# Nanobody replacements at the surface of a DUF2591 protein

The target is a DUF2591 domain-containing protein from Enterobacterales. Its site spans helices, strands and loops, with hydrophobic side chains beside charged ones.

Target sequence: MKVKTSELSGVQLDVAVALALEMTGGDLRVRGGYGCSYYNGSGLKTFSPSTDWSQCGNLIEAEGIEFKWVSDATLEAHSYLHDPHYCYGLTHQEAACRLIVASKLGDEVDIPDELMEVGE

Starting nanobody: QVQLQESGGGLVQAGGSLRLSCAASGFTYSNLGRGWYRQAPGKEREFVAWIHPGGLTKYADSVKGRFTISRDNAKNTVYLQMNSLKPEDTAVYYCARLDQDGYDLLEYWGQGTQVTVSS

Predicted structure:
């Protein structure tokens, strides 16, 4: 399905970030109770940078992301490393994750429906 | 041209409820969210509530637990359900929208709807 990057949130945004980072393998997909998740050598791992500061913080540092409040409820994320892109969100994680997706996949993302189906 | 049309204001007794609506039309830019501000006579305009395109919401502390913002994307409409109203909630309520056009941020405001809470 095609989704505007500015409208991605929650688990859908987490999947989009995984696609942007080319996280392949481990049967990455949405799972009930685990969200965006994949298997590695240690078992099932949750990938939730849109809500998890520890995961998002590493991405913020790696991508050189800066933030500015542009209203009472909207943060702007930008990186001089990804100069043409400005993205927005309610939280630092949401804005940063949207910026990462926009900079690598563009303003619209095609998320395979199979990844969003709740699997077992 | 984005246009915002508010409705649902009026006079209500303290403890009562109202539901405001804001229908948007005529836009072609990236939506960054919609929400509500309010302004009482002689006071500065203050933030009330916001809903982002992805569904996350934010509320002013003074309305948390009493007000709920929601949306109907098919109708391009945002709602503010106001419960347990207090005289302090009396104000003109403005619908607002933030859009992105390239590097420009575009703010849109409705004309406002009066909410009066009598004690």
């Amino acid at each position: 399905m095609k989704v505007k990057t500015s409208e991605l949130s929650g688990v859908q945004l987490d999947v989009a970030v995984a696609l942007a980072l080319e996280m392949t393998g481990g049967d990455l997909r949405v799972r009930g109770g685990y969200g965006c998740s994949y298997y590695n050598g240690s078992g099932l791992k949750t990938f939730s940078p849109s809500t998890d500061w520890s995961q998002c913080g590493n991405l913020i540092e790696a991508e050189g992301i800066e933030f500015k409040w542009v209203s009472d409820a909207t943060l702007e994320a930008h990186s001089y490393l990804h100069d043409p892109h400005y993205c927005y969100g309610l939280t630092h994680q949401e804005a940063a994750c949207r910026l990462i997706v926009a900079s690598k996949l563009g303003d619209e993302v095609d998320i395979p429906d199979e990844l969003m189906e709740v699997g077992e | 041209q984005v246009q915002l049309q508010e409705s649902g204001g009026g006079l209500v007794q303290a403890g009562g409820s109202l539901r405001l609506s804001c229908a948007a039309s005529g836009f072609t830019y990236s939506n960054l969210g919609r929400g509500w501000y309010r302004q009482a006579p002689g006071k500065e305009r203050e933030f009330v509530a916001w809903i982002h395109p992805g569904g996350l919401t934010k509320y002013a502390d003074s309305v948390k637990g009493r007000f709920t913002i929601s949306r109907d994307n098919a109708k391009n409409t945002v709602y503010l359900q106001m419960n347990s109203l207090k005289p302090e909630d009396t104000a003109v309520y403005y619908c607002a929208r933030l859009d992105q056009d390239g590097y420009d941020l575009l703010e849109y405001w409705g004309q406002g709807t009066q909410v009066t809470v009598s004690s």

Numbering is sequential along each chain, rather than by an antibody scheme. The nanobody's CDR2 loop faces target Ser9, Ala73 and Leu90, its CDR1 and CDR3 loops meet target Tyr88, and its framework covers target Asp72.

None of these binders was made or tested, so all structures and binding outcomes are predictions. Each step is compared with the baseline, the best design up to that point.

## 1. Tyr103→Arg

Tyr103, in the binder's CDR3, rests against target Pro84 and Tyr86. Where does Tyr103→Arg stand relative to the starting design? Ahead in predicted binding, so it becomes the baseline.

Arginine keeps the Tyr86 contact and gives up Pro84. An aromatic ring seems unnecessary here, though the contacts do not explain the gain.

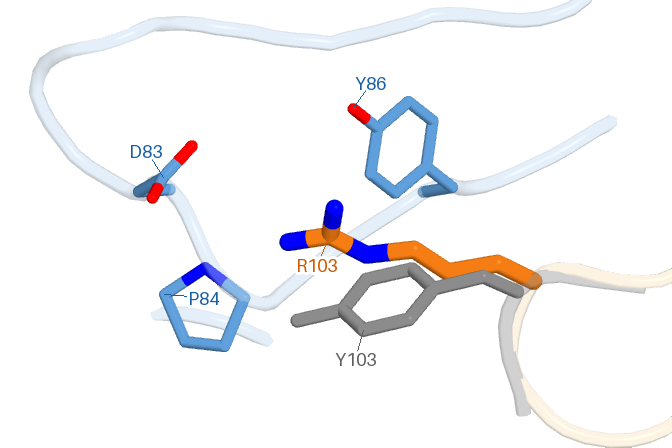
Tyr103→Arg, with the old side chain in gray, the new one in orange, and target Asp83, Pro84 and Tyr86 in blue. Throughout, dashed lines are the polar contacts of just the one model drawn; some don't hold up in repeat predictions, and the text doesn't count them.

## 2. His52→Glu and Leu56→Ser

In CDR2, His52 hydrogen-bonds to the backbone of target Ala73 and touches Thr74, Gly89 and Leu90. Binder Leu56 also meets Leu90. Which way does predicted affinity move with His52→Glu and Leu56→Ser? Upward, and both are carried forward.

Glu52 forms a salt bridge with target Arg98, despite lying near the negative Glu94, and Ser56 hydrogen-bonds to Glu94. Both still touch Leu90, which gains binder Trp50 as a partner and loses Lys58. Binder Gln100 moves its hydrogen bond from the target's Tyr86 backbone to Tyr88. Pairing with the two charged helix residues probably helps, but this step cannot divide the credit.

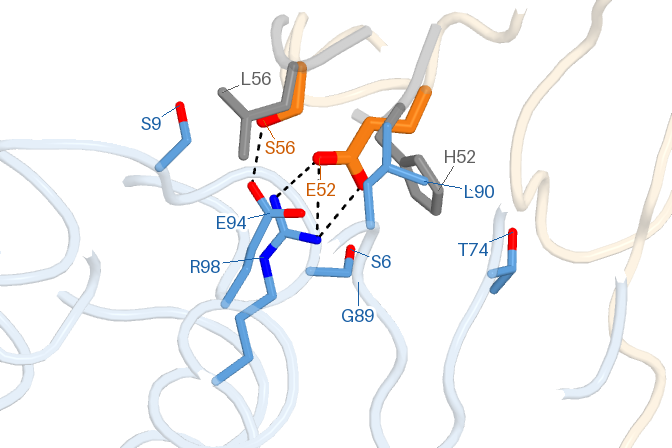
His52→Glu and Leu56→Ser beside target Leu90, Glu94 and Arg98.

## 3. Leu32→Met and Glu52→Gln

Leu32 in CDR1 leans on target Tyr88, while binder Glu52 pairs with target Arg98. Could Leu32→Met and Glu52→Gln give a tighter hold? No, the modelled hold is looser, and the baseline stays.

Met32 still meets Tyr88. Gln52 hydrogen-bonds to target Thr74, Arg98 and the Ala73 backbone, but a neutral amide cannot form a salt bridge. These bonds may be worth less than the charge pair, although the methionine could also be responsible.

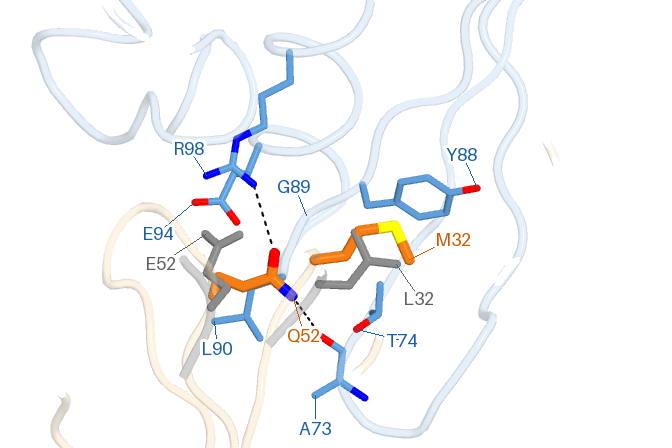
Leu32→Met and Glu52→Gln with target Ala73, Thr74, Tyr88 and Arg98.

## 4. Glu52→Arg and Gln100→Leu

Binder Glu52 bridges to target Arg98, and Gln100 in CDR3 touches and hydrogen-bonds to target Tyr88. Would Glu52→Arg with Gln100→Leu make a stronger or a weaker candidate? Far weaker, by prediction, so neither is kept.

The variant cannot be placed reliably on the target, leaving its contacts unknown. Arginine would plausibly repel Arg98, and a leucine side chain cannot hydrogen-bond to Tyr88.

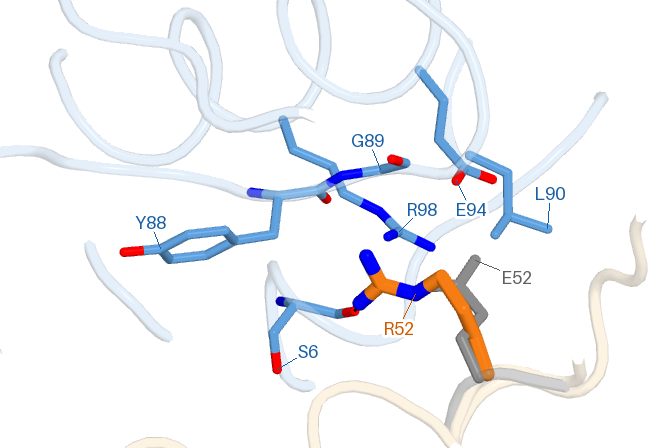
Glu52→Arg near target Leu90, Glu94 and Arg98.

## 5. Trp50→Tyr and Pro53→His

In CDR2, Trp50 covers target Ala73 and Leu90, and Pro53 touches target Glu7. Where do Trp50→Tyr and Pro53→His leave the binder? Far behind the baseline in computed binding, and both are set aside.

The new residues keep the same partners, though binder Gln100 loses its hydrogen bond to target Tyr88. That hardly explains so large a drop. Tryptophan's broader ring or proline's restraint on the loop may matter.

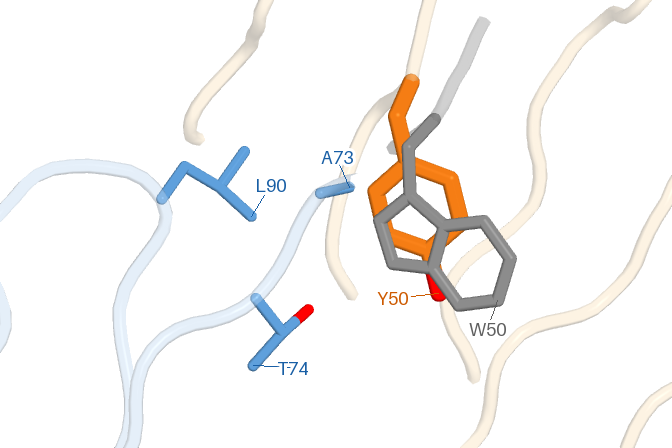
Trp50→Tyr with target Ala73, Thr74 and Leu90.

## 6. Leu105→Glu

Leu105 in CDR3 lies against target Val70 and Tyr88. In which direction does Leu105→Glu move affinity? Hardly anywhere, according to the prediction, so the baseline keeps leucine.

Glu105 retains Val70 and gains a salt bridge with target Lys68, but leaves Tyr88 and approaches the negative Glu76. Binder Trp50 and Pro53 also lose touch with target Leu90 and Glu7, respectively. The gains and costs appear to cancel.

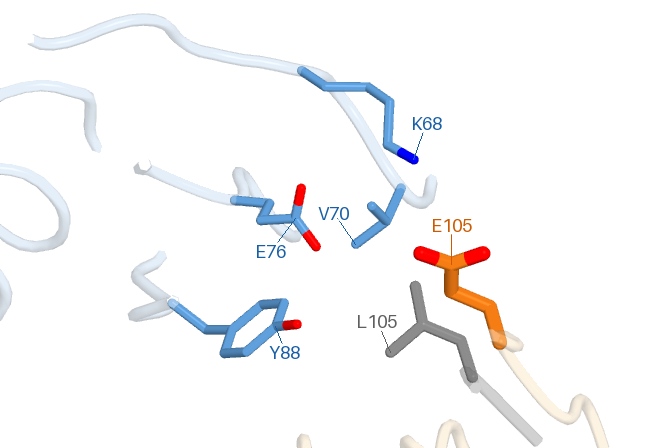
Leu105→Glu among target Lys68, Val70, Glu76 and Tyr88.

## 7. Leu98→Val

Leu98 in CDR3 contacts target Thr74. Could Leu98→Val tighten the binder's grip? No, it is predicted to loosen it, and leucine stays.

Valine makes no lasting target contact. Binder Trp50 also loses target Leu90, and binder Gln100 loses its hydrogen bond to target Tyr88. Valine is hydrophobic too but one carbon shorter, so reach probably matters here.

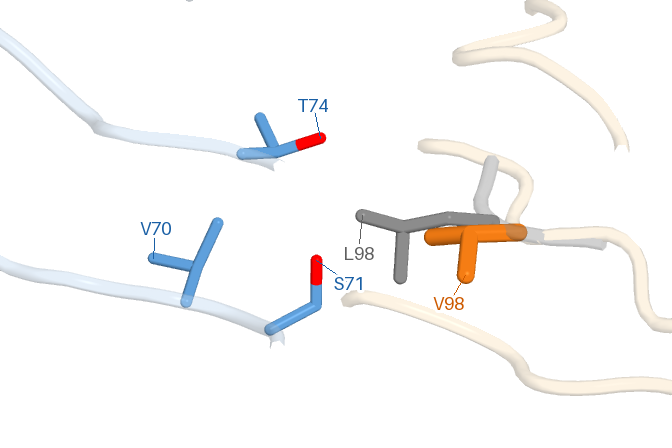
Leu98→Val near target Val70, Ser71 and Thr74.

## 8. Arg34→Thr and Arg103→Lys

Arg34 in CDR1 has no regular partner on the target, while binder Arg103 touches target Tyr86 and, in this baseline, hydrogen-bonds to it. Is the candidate stronger or weaker with Arg34→Thr and Arg103→Lys? Stronger, the prediction suggests, and both join the baseline.

Thr34 likewise makes no steady contact, Lys103 only grazes Tyr86, and binder Pro53 leaves target Glu7. These contacts do not account for the improvement. An indirect effect on loop shape is possible, from either replacement.

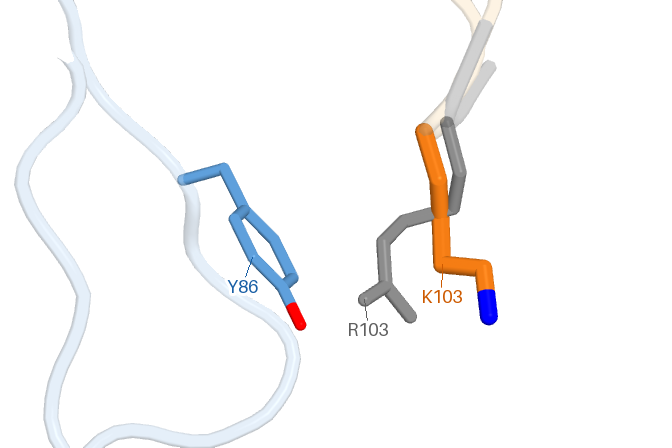
Arg103→Lys beside target Tyr86.

## 9. Glu52→Arg and Lys58→Val

In CDR2, Glu52 pairs with target Arg98, while Lys58 hydrogen-bonds to the target's Asp72 backbone and touches Ala73. How does the variant with Glu52→Arg and Lys58→Val compare with the baseline? It falls far behind in predicted binding and is dropped.

The binder shifts on the target, neither new residue holds a contact, and binder Ser56 loses target Leu90. Charge reversal facing Arg98 and loss of the lysine's hydrogen bond could both contribute.

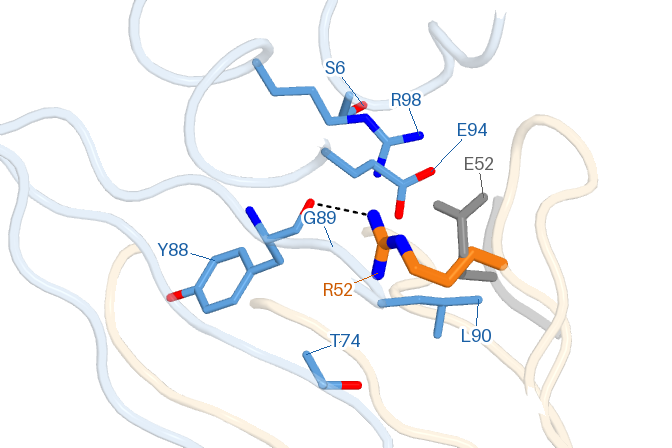
Glu52→Arg with target Thr74, Leu90, Glu94 and Arg98.

## 10. Ser56→Ile

Ser56 in CDR2 touches target Leu90 and hydrogen-bonds to Glu94. Which way does affinity go with Ser56→Ile? Downward, as computed, so serine remains.

Isoleucine lies against target Ser9, Leu90 and Glu94, but has no hydroxyl to offer the carboxylate. Because it is the only replacement, the result suggests that the hydrogen bond is worth more here than added nonpolar contact.

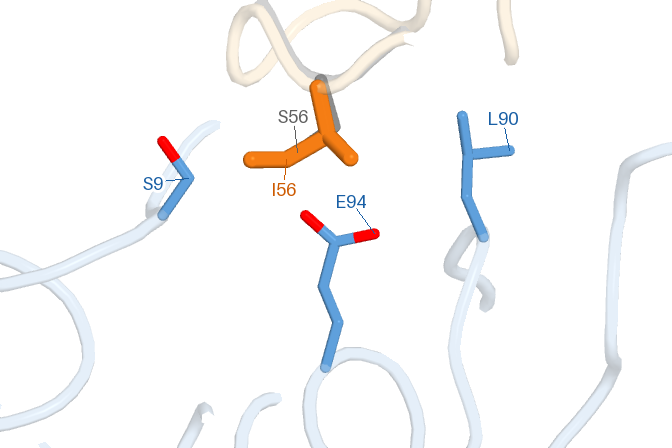
Ser56→Ile among target Ser9, Leu90 and Glu94.

## 11. Gly54→Glu and Ser56→His

The backbone of Gly54 in CDR2 hydrogen-bonds to target Ser9, and binder Ser56 engages target Leu90 and Glu94. Might Gly54→Glu and Ser56→His give a firmer hold? No, the predicted hold is much looser, and the baseline is unchanged.

His56 preserves both of serine's interactions. Glu54 forms a salt bridge with target Arg98, but sits near Glu94 and loses the bond to Ser9. A second acid alongside binder Glu52 may concentrate too much negative charge, or the larger side chains may strain the loop.

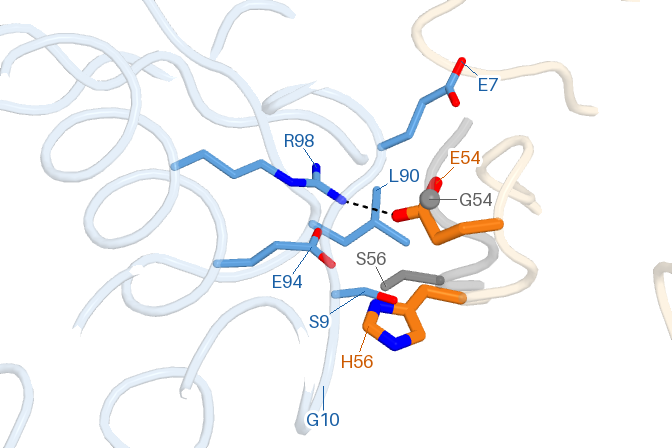
Gly54→Glu and Ser56→His with target Ser9, Leu90, Glu94 and Arg98.

## 12. Ser56→Asn and Leu105→Pro

Binder Ser56 meets target Leu90 and Glu94, and binder Leu105 meets target Val70 and Tyr88. Would Ser56→Asn and Leu105→Pro strengthen or weaken the candidate? They are expected to weaken it, and neither is retained.

Asn56 keeps the hydrogen bond to Glu94, but both it and binder Trp50 lose Leu90. Pro105 keeps leucine's partners. The cost may come from uncovering Leu90 or from proline constraining the CDR3 backbone.

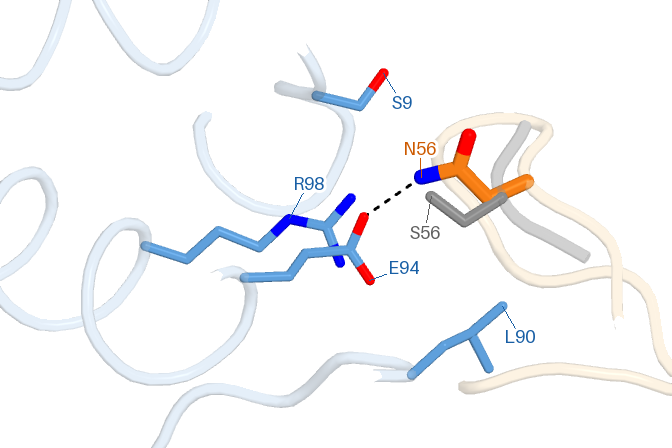
Ser56→Asn near target Ser9, Leu90, Glu94 and Arg98.

## 13. Leu32→Tyr and Leu105→Asn

Binder Leu32 and Leu105 both touch target Tyr88, and Leu105 also reaches target Val70. Where does predicted binding stand after Leu32→Tyr and Leu105→Asn? Far behind the baseline, which keeps both leucines.

No dependable arrangement of the complex emerges. One replacement adds bulk and the other polarity, so either could disrupt the hydrophobic contact around Tyr88.

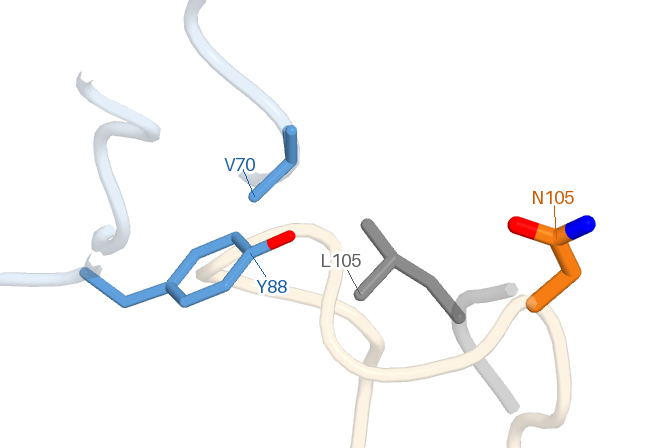
Leu105→Asn, with the variant laid onto the baseline's pose, beside target Val70 and Tyr88.

## 14. Glu52→Leu

Binder Glu52 touches target Leu90 and pairs with Arg98, close to Glu94. Which direction does modelled affinity take with Glu52→Leu? Sharply downward, so glutamate stays.

Leucine contacts target Gly89 and Leu90, but the salt bridge is gone. Binder Trp50 trades Leu90 for a hydrogen bond to target Thr74, which binder Leu98 no longer touches. This lone replacement is the clearest sign that attraction to Arg98 likely outweighs repulsion from Glu94, consistent with the glutamine and arginine variants.

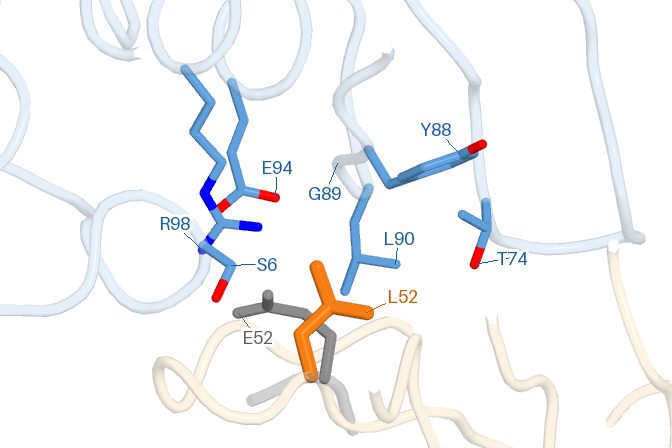
Glu52→Leu with target Gly89, Leu90, Glu94 and Arg98.

## 15. Trp50→Gln and Gln100→Phe

Binder Trp50 spans target Ala73 and Leu90, while binder Gln100 rests on target Tyr88. Do Trp50→Gln and Gln100→Phe yield a stronger or a weaker candidate? A much weaker one, by computation, and it goes no further.

The binding geometry is too uncertain to read contacts from. Glutamine lacks tryptophan's broad nonpolar face, and phenylalanine may crowd Tyr88, but their effects cannot be separated.

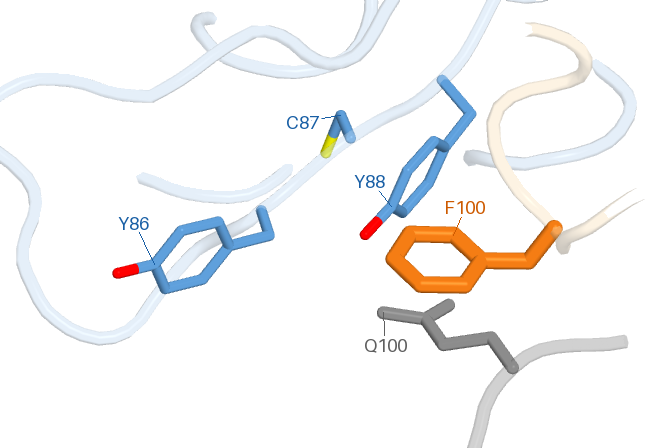
Gln100→Phe, with the variant superimposed on the baseline's pose, near target Tyr86, Cys87 and Tyr88.

## 16. Ser56→Glu and Gln100→Asp

Binder Ser56 hydrogen-bonds to target Glu94 and touches Leu90, and binder Gln100 contacts target Tyr88. Could Ser56→Glu and Gln100→Asp secure a tighter hold? No, a far looser one is predicted, and the baseline stands.

The modelling finds no trustworthy placement for this variant. Glu56 would put a negative charge where serine donates a hydrogen bond to Glu94, and the shorter, charged Asp100 may suit Tyr88 poorly.

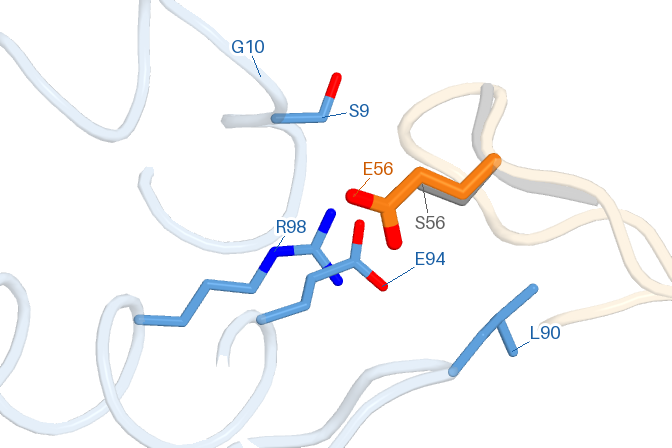
Ser56→Glu, with the variant overlaid on the baseline's pose, near target Leu90, Glu94 and Arg98.

## Which design ranks highest?

The design from step 8 does, with predicted binding far better than the start and a confidently modelled interface. It differs from the start by Arg34→Thr, His52→Glu, Leu56→Ser and Tyr103→Lys, the last by way of arginine.

Final sequence: QVQLQESGGGLVQAGGSLRLSCAASGFTYSNLGTGWYRQAPGKEREFVAWIEPGGSTKYADSVKGRFTISRDNAKNTVYLQMNSLKPEDTAVYYCARLDQDGKDLLEYWGQGTQVTVSS

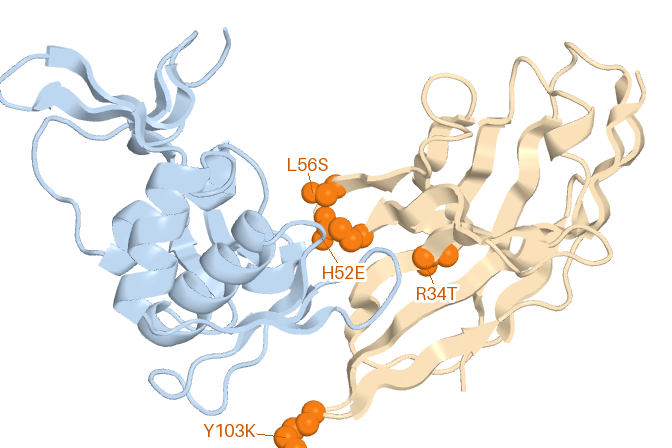
The final complex, with the target in pale blue, the binder in pale orange, and side chains that differ from the start as orange spheres.

## What does this target want from a binder?

The predictions favor a CDR2 that complements the target's charged helix: glutamate at binder position 52 for target Arg98, and a small hydrogen-bond donor, serine, at 56 for target Glu94. Both also touch target Leu90, as does binder Trp50.

They also favor hydrophobic side chains with enough reach, notably binder Leu98 against target Thr74. Binder Leu32, Gln100 and Leu105 meet target Tyr88, although glutamate at 105 fares about equally, perhaps because it finds target Lys68. Binder Gly54 and Lys58 supply hydrogen bonds to target Ser9 and Asp72, and framework Tyr37 and Phe47 cover Asp72, but no step isolates their value. Binder Thr34 and Lys103 are favored as a pair despite making little contact.

The predictions argue against a neutral or positive residue at binder position 52, a bulky nonpolar one at 56, and a shorter one at 98. Paired replacements also suggest caution about adding acids at 54 or 56, near target Glu94, and about shrinking Trp50.